Designing an antibody against ribosomal protein L17

A glutamate sits on a helix of the target, the one acidic residue in a site that mixes lysines and arginines with nonpolar patches. The target is 50S ribosomal protein L17 from Candidatus Niyogibacteria, and the binder is an antibody Fv. Every structure and outcome here is computed, and none comes from an experiment.

Target sequence: MRHRKKGRKFGRVRKTRKAFLKSVLRSFVERGKIETTLARAKTVGSLAEKLVTKAKKGGLSKRREIMFWLTPSQTSKILEISQAFKNRRGGYTRITRTRRREHDKAEMAILEFVK

Starting binder: VH: EVQLQESGPSLVKPSQTLSLTCSVTGDYEIFRTYSWIRKFPGNKLEYMGYISYSGNAKYHPSLKSRISITRDTSKNQYYLQLNSVTTEDTATYYCARFPPVYWGQGTSVTVSS VL: DIVLTQSPATLSVTPGDSVSLSCRASQSLEGFLHWYQQKSHESPRLLIKYVSELSSGIPSRFSGSGSGTDFTLSINSVETEDFGMYFCQQIIELISTFGGGTKLEIK

Folding the sequences together gives this model.
Amino acid sequence: MRHRKKGRKFGRVRKTRKAFLKSVLRSFVERGKIETTLARAKTVGSLAEKLVTKAKKGGLSKRREIMFWLTPSQTSKILEISQAFKNRRGGYTRITRTRRREHDKAEMAILEFVK
Amino acid sequence: EVQLQESGPSLVKPSQTLSLTCSVTGDYEIFRTYSWIRKFPGNKLEYMGYISYSGNAKYHPSLKSRISITRDTSKNQYYLQLNSVTTEDTATYYCARFPPVYWGQGTSVTVSS
Amino acid sequence: DIVLTQSPATLSVTPGDSVSLSCRASQSLEGFLHWYQQKSHESPRLLIKYVSELSSGIPSRFSGSGSGTDFTLSINSVETEDFGMYFCQQIIELISTFGGGTKLEIK
């Protein structure tokens, strides 16, 4: 009978997922547009929209919250991007489904900031 | 690479409006912000204001009553208007891309009778 | 307004000397400070981004350090092309401010 170990995998998986999400989010902020899996696009898109909202509110406290995710240069970028959305309340990103990736059949999408 | 070039008159009379143009090439970023910055005699730099991708402009408070920054996206040109100039507005005027910061060559403007 | 105070106003050195230029802010900048070089009749040139990140194409003899309100630009072994004006800029605000500059001149 096979017994599963508990607890240890959960903590490690959470750390790995957070580091990966930070990397994808940083790439998105730098380029303004990325192709990734649909699931990742939804997660990163939601995070990016929260950062734009914080950037619009401004102040040192919100800036520090943004810098948890982004480098200083990327923080300056999201602050710049937020100025373009001064008169918009949400919906700062768009997800467009593109194709299925052949080797694993993952549904792919383009995540981009709304122009 | 991003290139910026300022153009406009080198001499303006007091009480008139200073109008400058920044022509931009090679900037392919979506969310582009452009700034006007001037350097006075004596090497003091003043950040005058910026215009965002969406056309929203913000100005230094000391200039707010007499400055306007606008654009023509079809020409990729960015404009500075400074109303009611005095001799204290004599400076070299730069347009710049924020960030990374690329600077134009600068244009020298003298305000004199 | 965030005030940036640069010192000294003028620094006279011989090529080969190592120097440090100071920039002090009236409030914490959270690492949002740039350094520029400007030679006569030229546009400002970005040297250092975000306190310590060397800009592309800038020689490694330039370095930046500091935190909070106190920042330093260091030039290790000054070369003849290094003489000119040096400015710090705070970029924590989108309407930013510059320091008054330090003139680096040959002794």

Binder residues are marked HC (heavy chain) or LC (light chain), and unmarked residues are the target's. Numbering runs sequentially along each chain. At the start, HC Thr33, HC Arg97 and HC Phe98 surround that glutamate, Glu80, while the light chain lies over Leu60, Arg63, Arg64, Met67 and Pro72. Each mutant is built on and compared with the current lead, initially this starting design.

What happens when HC S52K in CDR-H2 is paired with LC E30D in CDR-L1? Prediction: the mutant ranks far worse. HC Ser52 originally rests against Gln83, and LC Glu30 touches Leu60 and forms a salt bridge with Arg64. The mutant cannot be placed reliably, so its contacts are unknown. A long lysine may crowd Gln83, or the shorter aspartate may fall short of its partners.

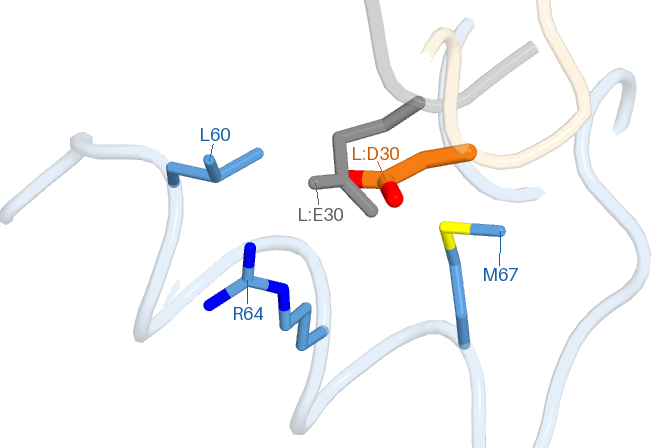
LC E30D near Leu60, Arg64 and Met67, with the old side chain gray, the new one orange and target residues blue. Dashes in these pictures mark polar contacts in a single prediction; some don't hold up in repeat predictions, and the text doesn't count them.

How do two lysines fare, HC Y50K in CDR-H2 and HC R97K in CDR-H3? Prediction: the modelled interaction gets weaker. HC Lys50 trades the tyrosine's hydrogen bond to Gln83 for a salt bridge with Glu80, while HC Lys97 gives up the arginine's bridge to Glu80 and finds no lasting partner. HC Thr33 also loses its backbone hydrogen bond to Glu80. Supplying the charge from another position apparently does not replace the original network.

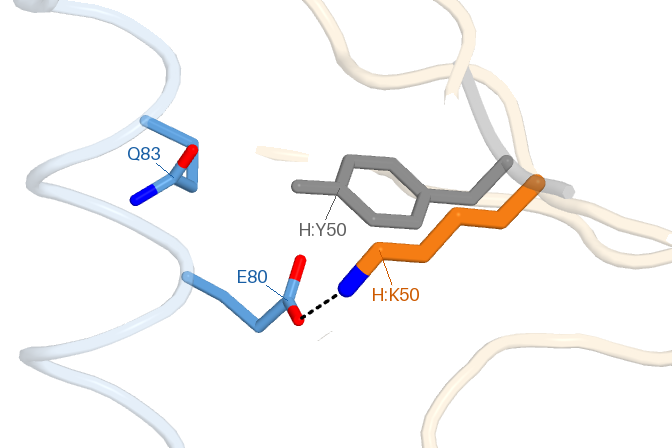
HC Y50K beside Glu80 and Gln83.

What about HC S54G in CDR-H2 with LC G31I in CDR-L1? Prediction: the pair ranks better and becomes the current lead. HC Gly54 keeps little of the serine's contact with Ala84. LC Ile31 lies against Met67 and Pro72, where glycine had no regular contact, and LC Ile91 gains a backbone hydrogen bond to Arg63. Covering a nonpolar patch is a plausible source of the gain, though the two replacements are not tested separately.

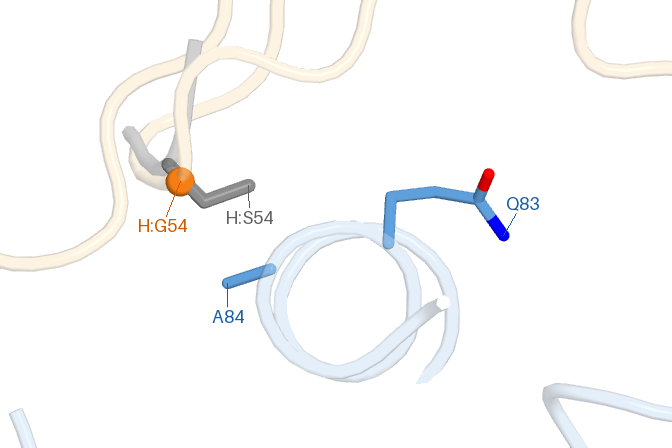
HC S54G beside Gln83 and Ala84.

What follows from HC Y50E together with LC I31M? Prediction: a large loss, with no dependable model of the complex. In the current lead, HC Tyr50 touches and hydrogen bonds to Gln83, and LC Ile31 covers Met67 and Pro72. A glutamate at HC 50 could be repelled by nearby Glu80, and flexible methionine may fit the patch less well than branched isoleucine. Either could be responsible.

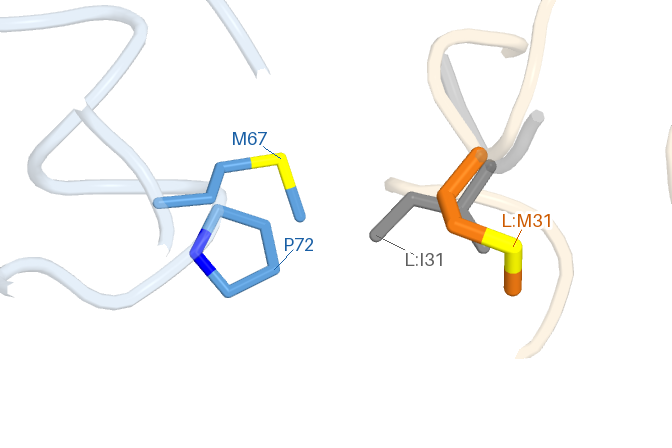
LC I31M near Met67 and Pro72, with the mutant laid onto the earlier design's pose.

Where do HC Y53V in CDR-H2 and LC I91S in CDR-L3 take the design? Prediction: the combination is expected to hurt. HC Tyr53 spans Ala84 and Lys115, and valine holds neither. LC Ser91 only grazes Arg63, without the backbone hydrogen bond seen with isoleucine. HC Ile30 also leaves Lys115, although HC Phe31 gains a backbone hydrogen bond to Lys77. Smaller side chains seem to loosen both ends of the interface.

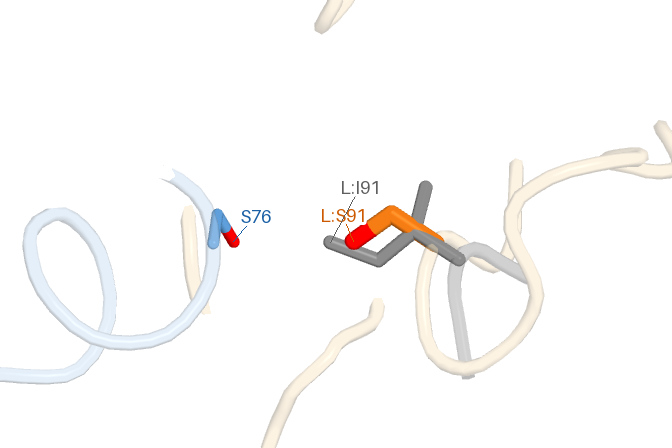
LC I91S near Ser76.

What does LC E30L do on its own? Prediction: it is computed to be favorable, and this mutant takes over as the current lead. The salt bridge with Arg64 disappears, but leucine keeps contact with Leu60 and Arg64 and adds Arg63. LC Phe32 regains an earlier contact with Pro72, while LC Ile91 loses its hydrogen bond to Arg63.

Arginine has a hydrocarbon stem beneath its charged tip, so these two arginines and Leu60 can offer a largely nonpolar surface. Covering it is probably worth more than an exposed salt bridge, which must compete with water.

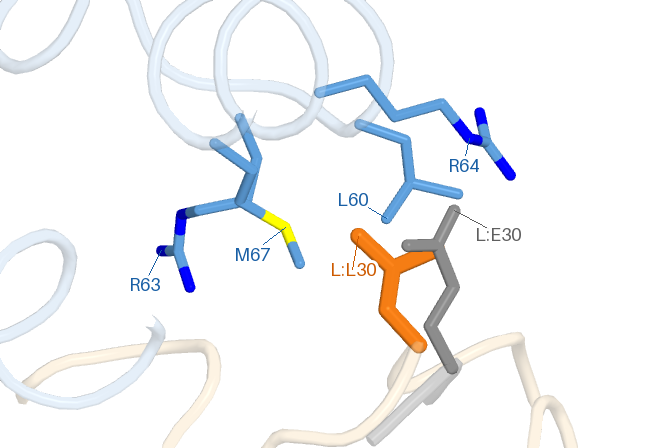
LC E30L among Leu60, Arg63, Arg64 and Met67.

How does CDR-L3 respond to LC I92F and LC L94M? Prediction: the modelled interaction gets stronger, and both replacements pass into the current lead. LC Phe92 keeps the backbone hydrogen bond to Arg63 and adds packing against Leu60 and Arg63. LC Met94 retains the leucine's contacts with Leu79 and Gln83 and also reaches Glu80. A broad ring and a longer chain likely fill more space along the helices, though their separate shares are unknown.

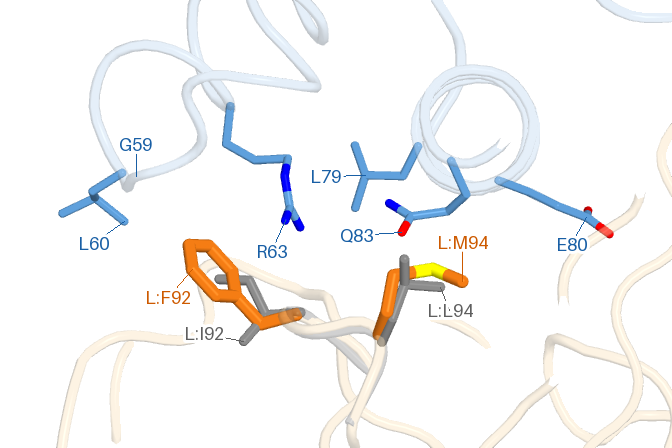
LC I92F and LC L94M with Gly59, Leu60, Arg63, Leu79, Glu80 and Gln83.

What is the effect of HC F98G, which removes a ring from CDR-H3? Prediction: essentially no change, so the current lead stays. Phenylalanine lies against Glu80, which glycine hardly reaches, and HC Phe31 loses the backbone hydrogen bond it now makes to Lys77. Two like-charge approaches also vanish, HC Glu29 to Glu80 and HC Arg97 to Lys77. Relief of that repulsion may offset the losses.

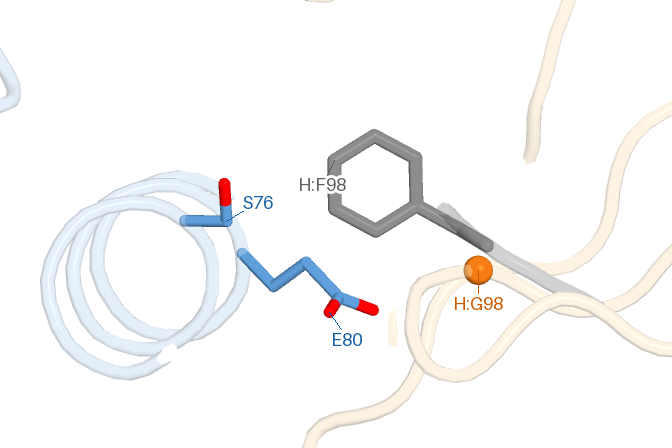
HC F98G near Ser76 and Glu80.

And HC P99L, next along the loop? Prediction: the mutant ranks about level and is not kept. Proline makes no sustained contact, whereas leucine meets Ser76 and Lys77. The contacts do not explain why this added packing brings no benefit.

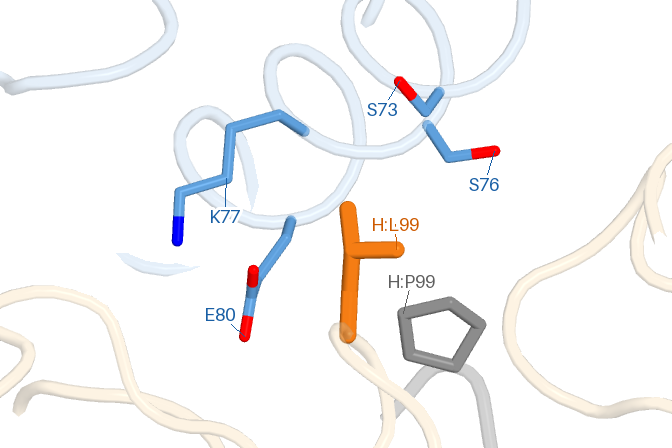
HC P99L near Ser73, Ser76, Lys77 and Glu80, with the old binder laid onto the new pose.

What comes of placing a charge in CDR-H1 with HC I30D? Prediction: neither a gain nor a loss, and isoleucine stays. Aspartate preserves the contact with Lys115 and adds a salt bridge to it. That lysine ends the target chain and is probably mobile and well hydrated, which would limit the value of pairing with it.

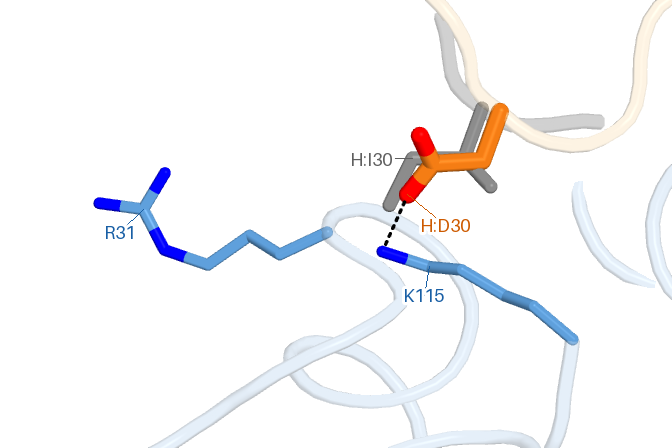
HC I30D near Arg31 and Lys115.

What if HC I30D and HC F98G are combined? Prediction: the modelled interaction is about as strong as in the current lead, which stands. HC Asp30 again bridges to Lys115 and now makes a backbone hydrogen bond to Lys77, while HC Phe31 loses its own. HC Gly98 scarcely meets Glu80, and HC Asn56 drops its hydrogen bond to the Gln83 backbone. The exchanges appear to balance.

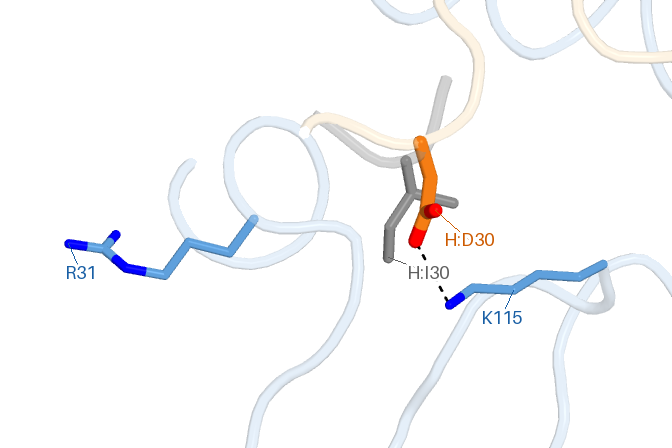
HC I30D in the double mutant, near Arg31 and Lys115.

How does HC P100L in CDR-H3 compare? Prediction: the ranking holds steady, and proline is retained. Neither side chain makes lasting contact with the target, so the extra nonpolar bulk presumably has nothing to cover.

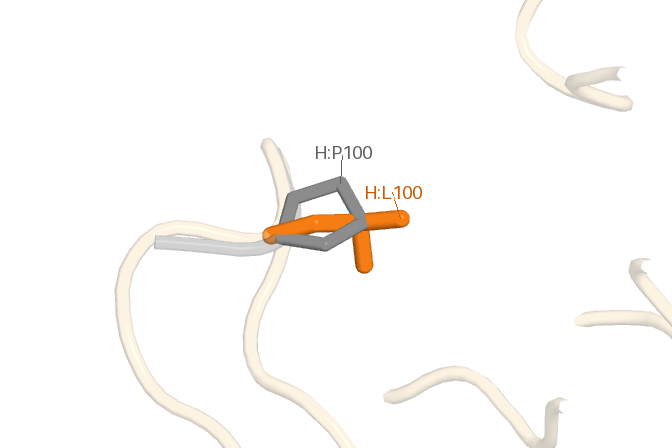
HC P100L, with no target residue close enough to draw.

What does LC S55A do in CDR-L2? Prediction: it is computed to be neutral and is set aside. Serine and alanine both sit clear of the target, so removing the hydroxyl costs no interface bond.

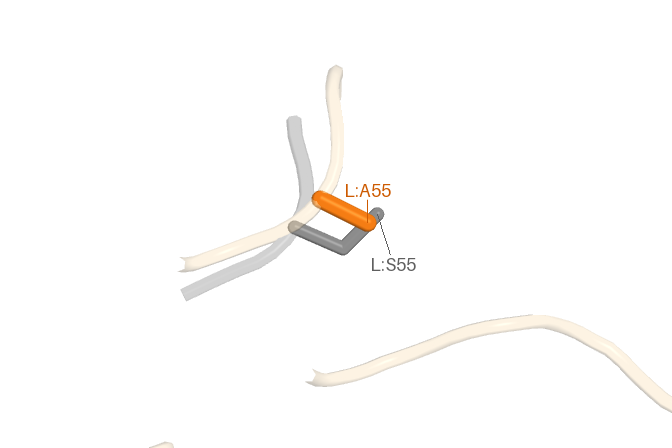
LC S55A, too far from the target for any of its residues to be drawn.

What happens when HC F31I swaps a CDR-H1 ring for a branched chain? Prediction: little difference, leaving the current lead in place. Phenylalanine contacts Ile81, Ala84 and Phe113, while isoleucine contacts Lys77, Glu80 and Ile81. Both make the backbone hydrogen bond to Lys77. HC Ile30 lets go of Lys115, but the new packing along the helix seems to compensate.

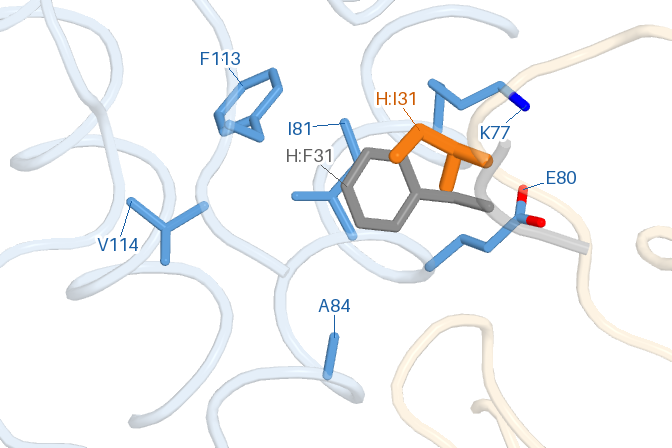
HC F31I among Lys77, Glu80, Ile81, Ala84, Phe113 and Val114.

How does a similar swap, LC Y50L in CDR-L2, turn out? Prediction: the mutant ranks worse, so tyrosine remains. Leucine still lies against Pro72 and Ser73 but cannot make the tyrosine's hydrogen bond to Ser76. With no other replacement involved, that bond is the likeliest explanation, though the ring's shape may matter too.

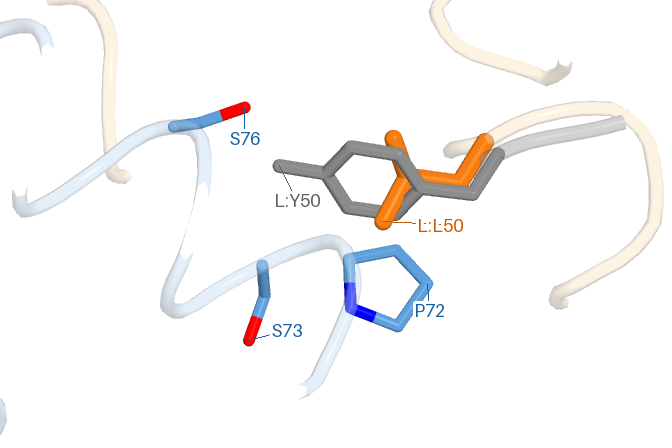
LC Y50L beside Pro72, Ser73 and Ser76.

What results from shortening a side chain with HC I30V? Prediction: no appreciable shift, and the current lead is unchanged. Valine touches Lys115 just as isoleucine does. Together with the aspartate mutants, this suggests a tolerant position at the rim.

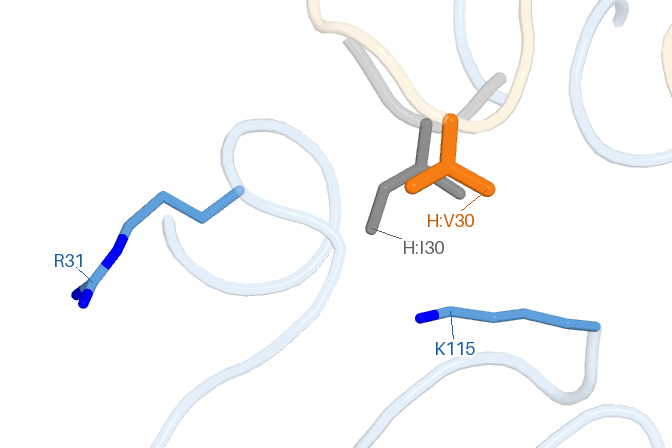
HC I30V near Arg31 and Lys115.

The best design overall carries HC S54G with LC E30L, G31I, I92F and L94M. It ranks far better than the start, and its interface is predicted with confidence.

Final binder: VH: EVQLQESGPSLVKPSQTLSLTCSVTGDYEIFRTYSWIRKFPGNKLEYMGYISYGGNAKYHPSLKSRISITRDTSKNQYYLQLNSVTTEDTATYYCARFPPVYWGQGTSVTVSS VL: DIVLTQSPATLSVTPGDSVSLSCRASQSLLIFLHWYQQKSHESPRLLIKYVSELSSGIPSRFSGSGSGTDFTLSINSVETEDFGMYFCQQIFEMISTFGGGTKLEIK

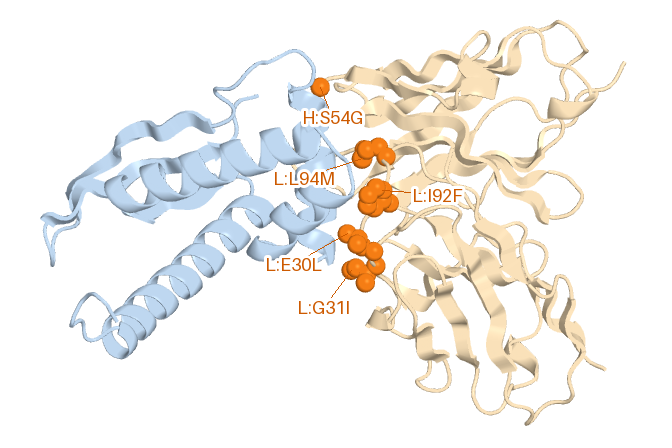
The whole final complex, with the target pale blue, the binder pale orange and side chains that differ from the start as orange spheres.

The predictions favor nonpolar light-chain cover over the target's helices: leucine at LC 30 and phenylalanine at LC 92 against Leu60 and Arg63, isoleucine at LC 31 against Met67 and Pro72, and methionine at LC 94 along Leu79, Glu80 and Gln83. Of these, only the leucine is tested alone. They also favor keeping the polar anchors, with LC Tyr50 bonded to Ser76, HC Tyr50 to Gln83, and HC Thr33 and HC Arg97 holding Glu80. HC 31 accepts either phenylalanine or isoleucine against Ile81, and the replacements tried at HC 30, HC 98 to 100 and LC 55 make little predicted difference.

The clearest thing to avoid is leucine in place of LC Tyr50. Charged residues at HC 50 or HC 52, lysine at HC 97, smaller side chains at HC 53 or LC 91, aspartate at LC 30 and methionine at LC 31 are also suspect, though each appears only in a pair with a predicted loss. Basic as this site is, the predictions reward close nonpolar fit around preserved hydrogen bonds more than added salt bridges.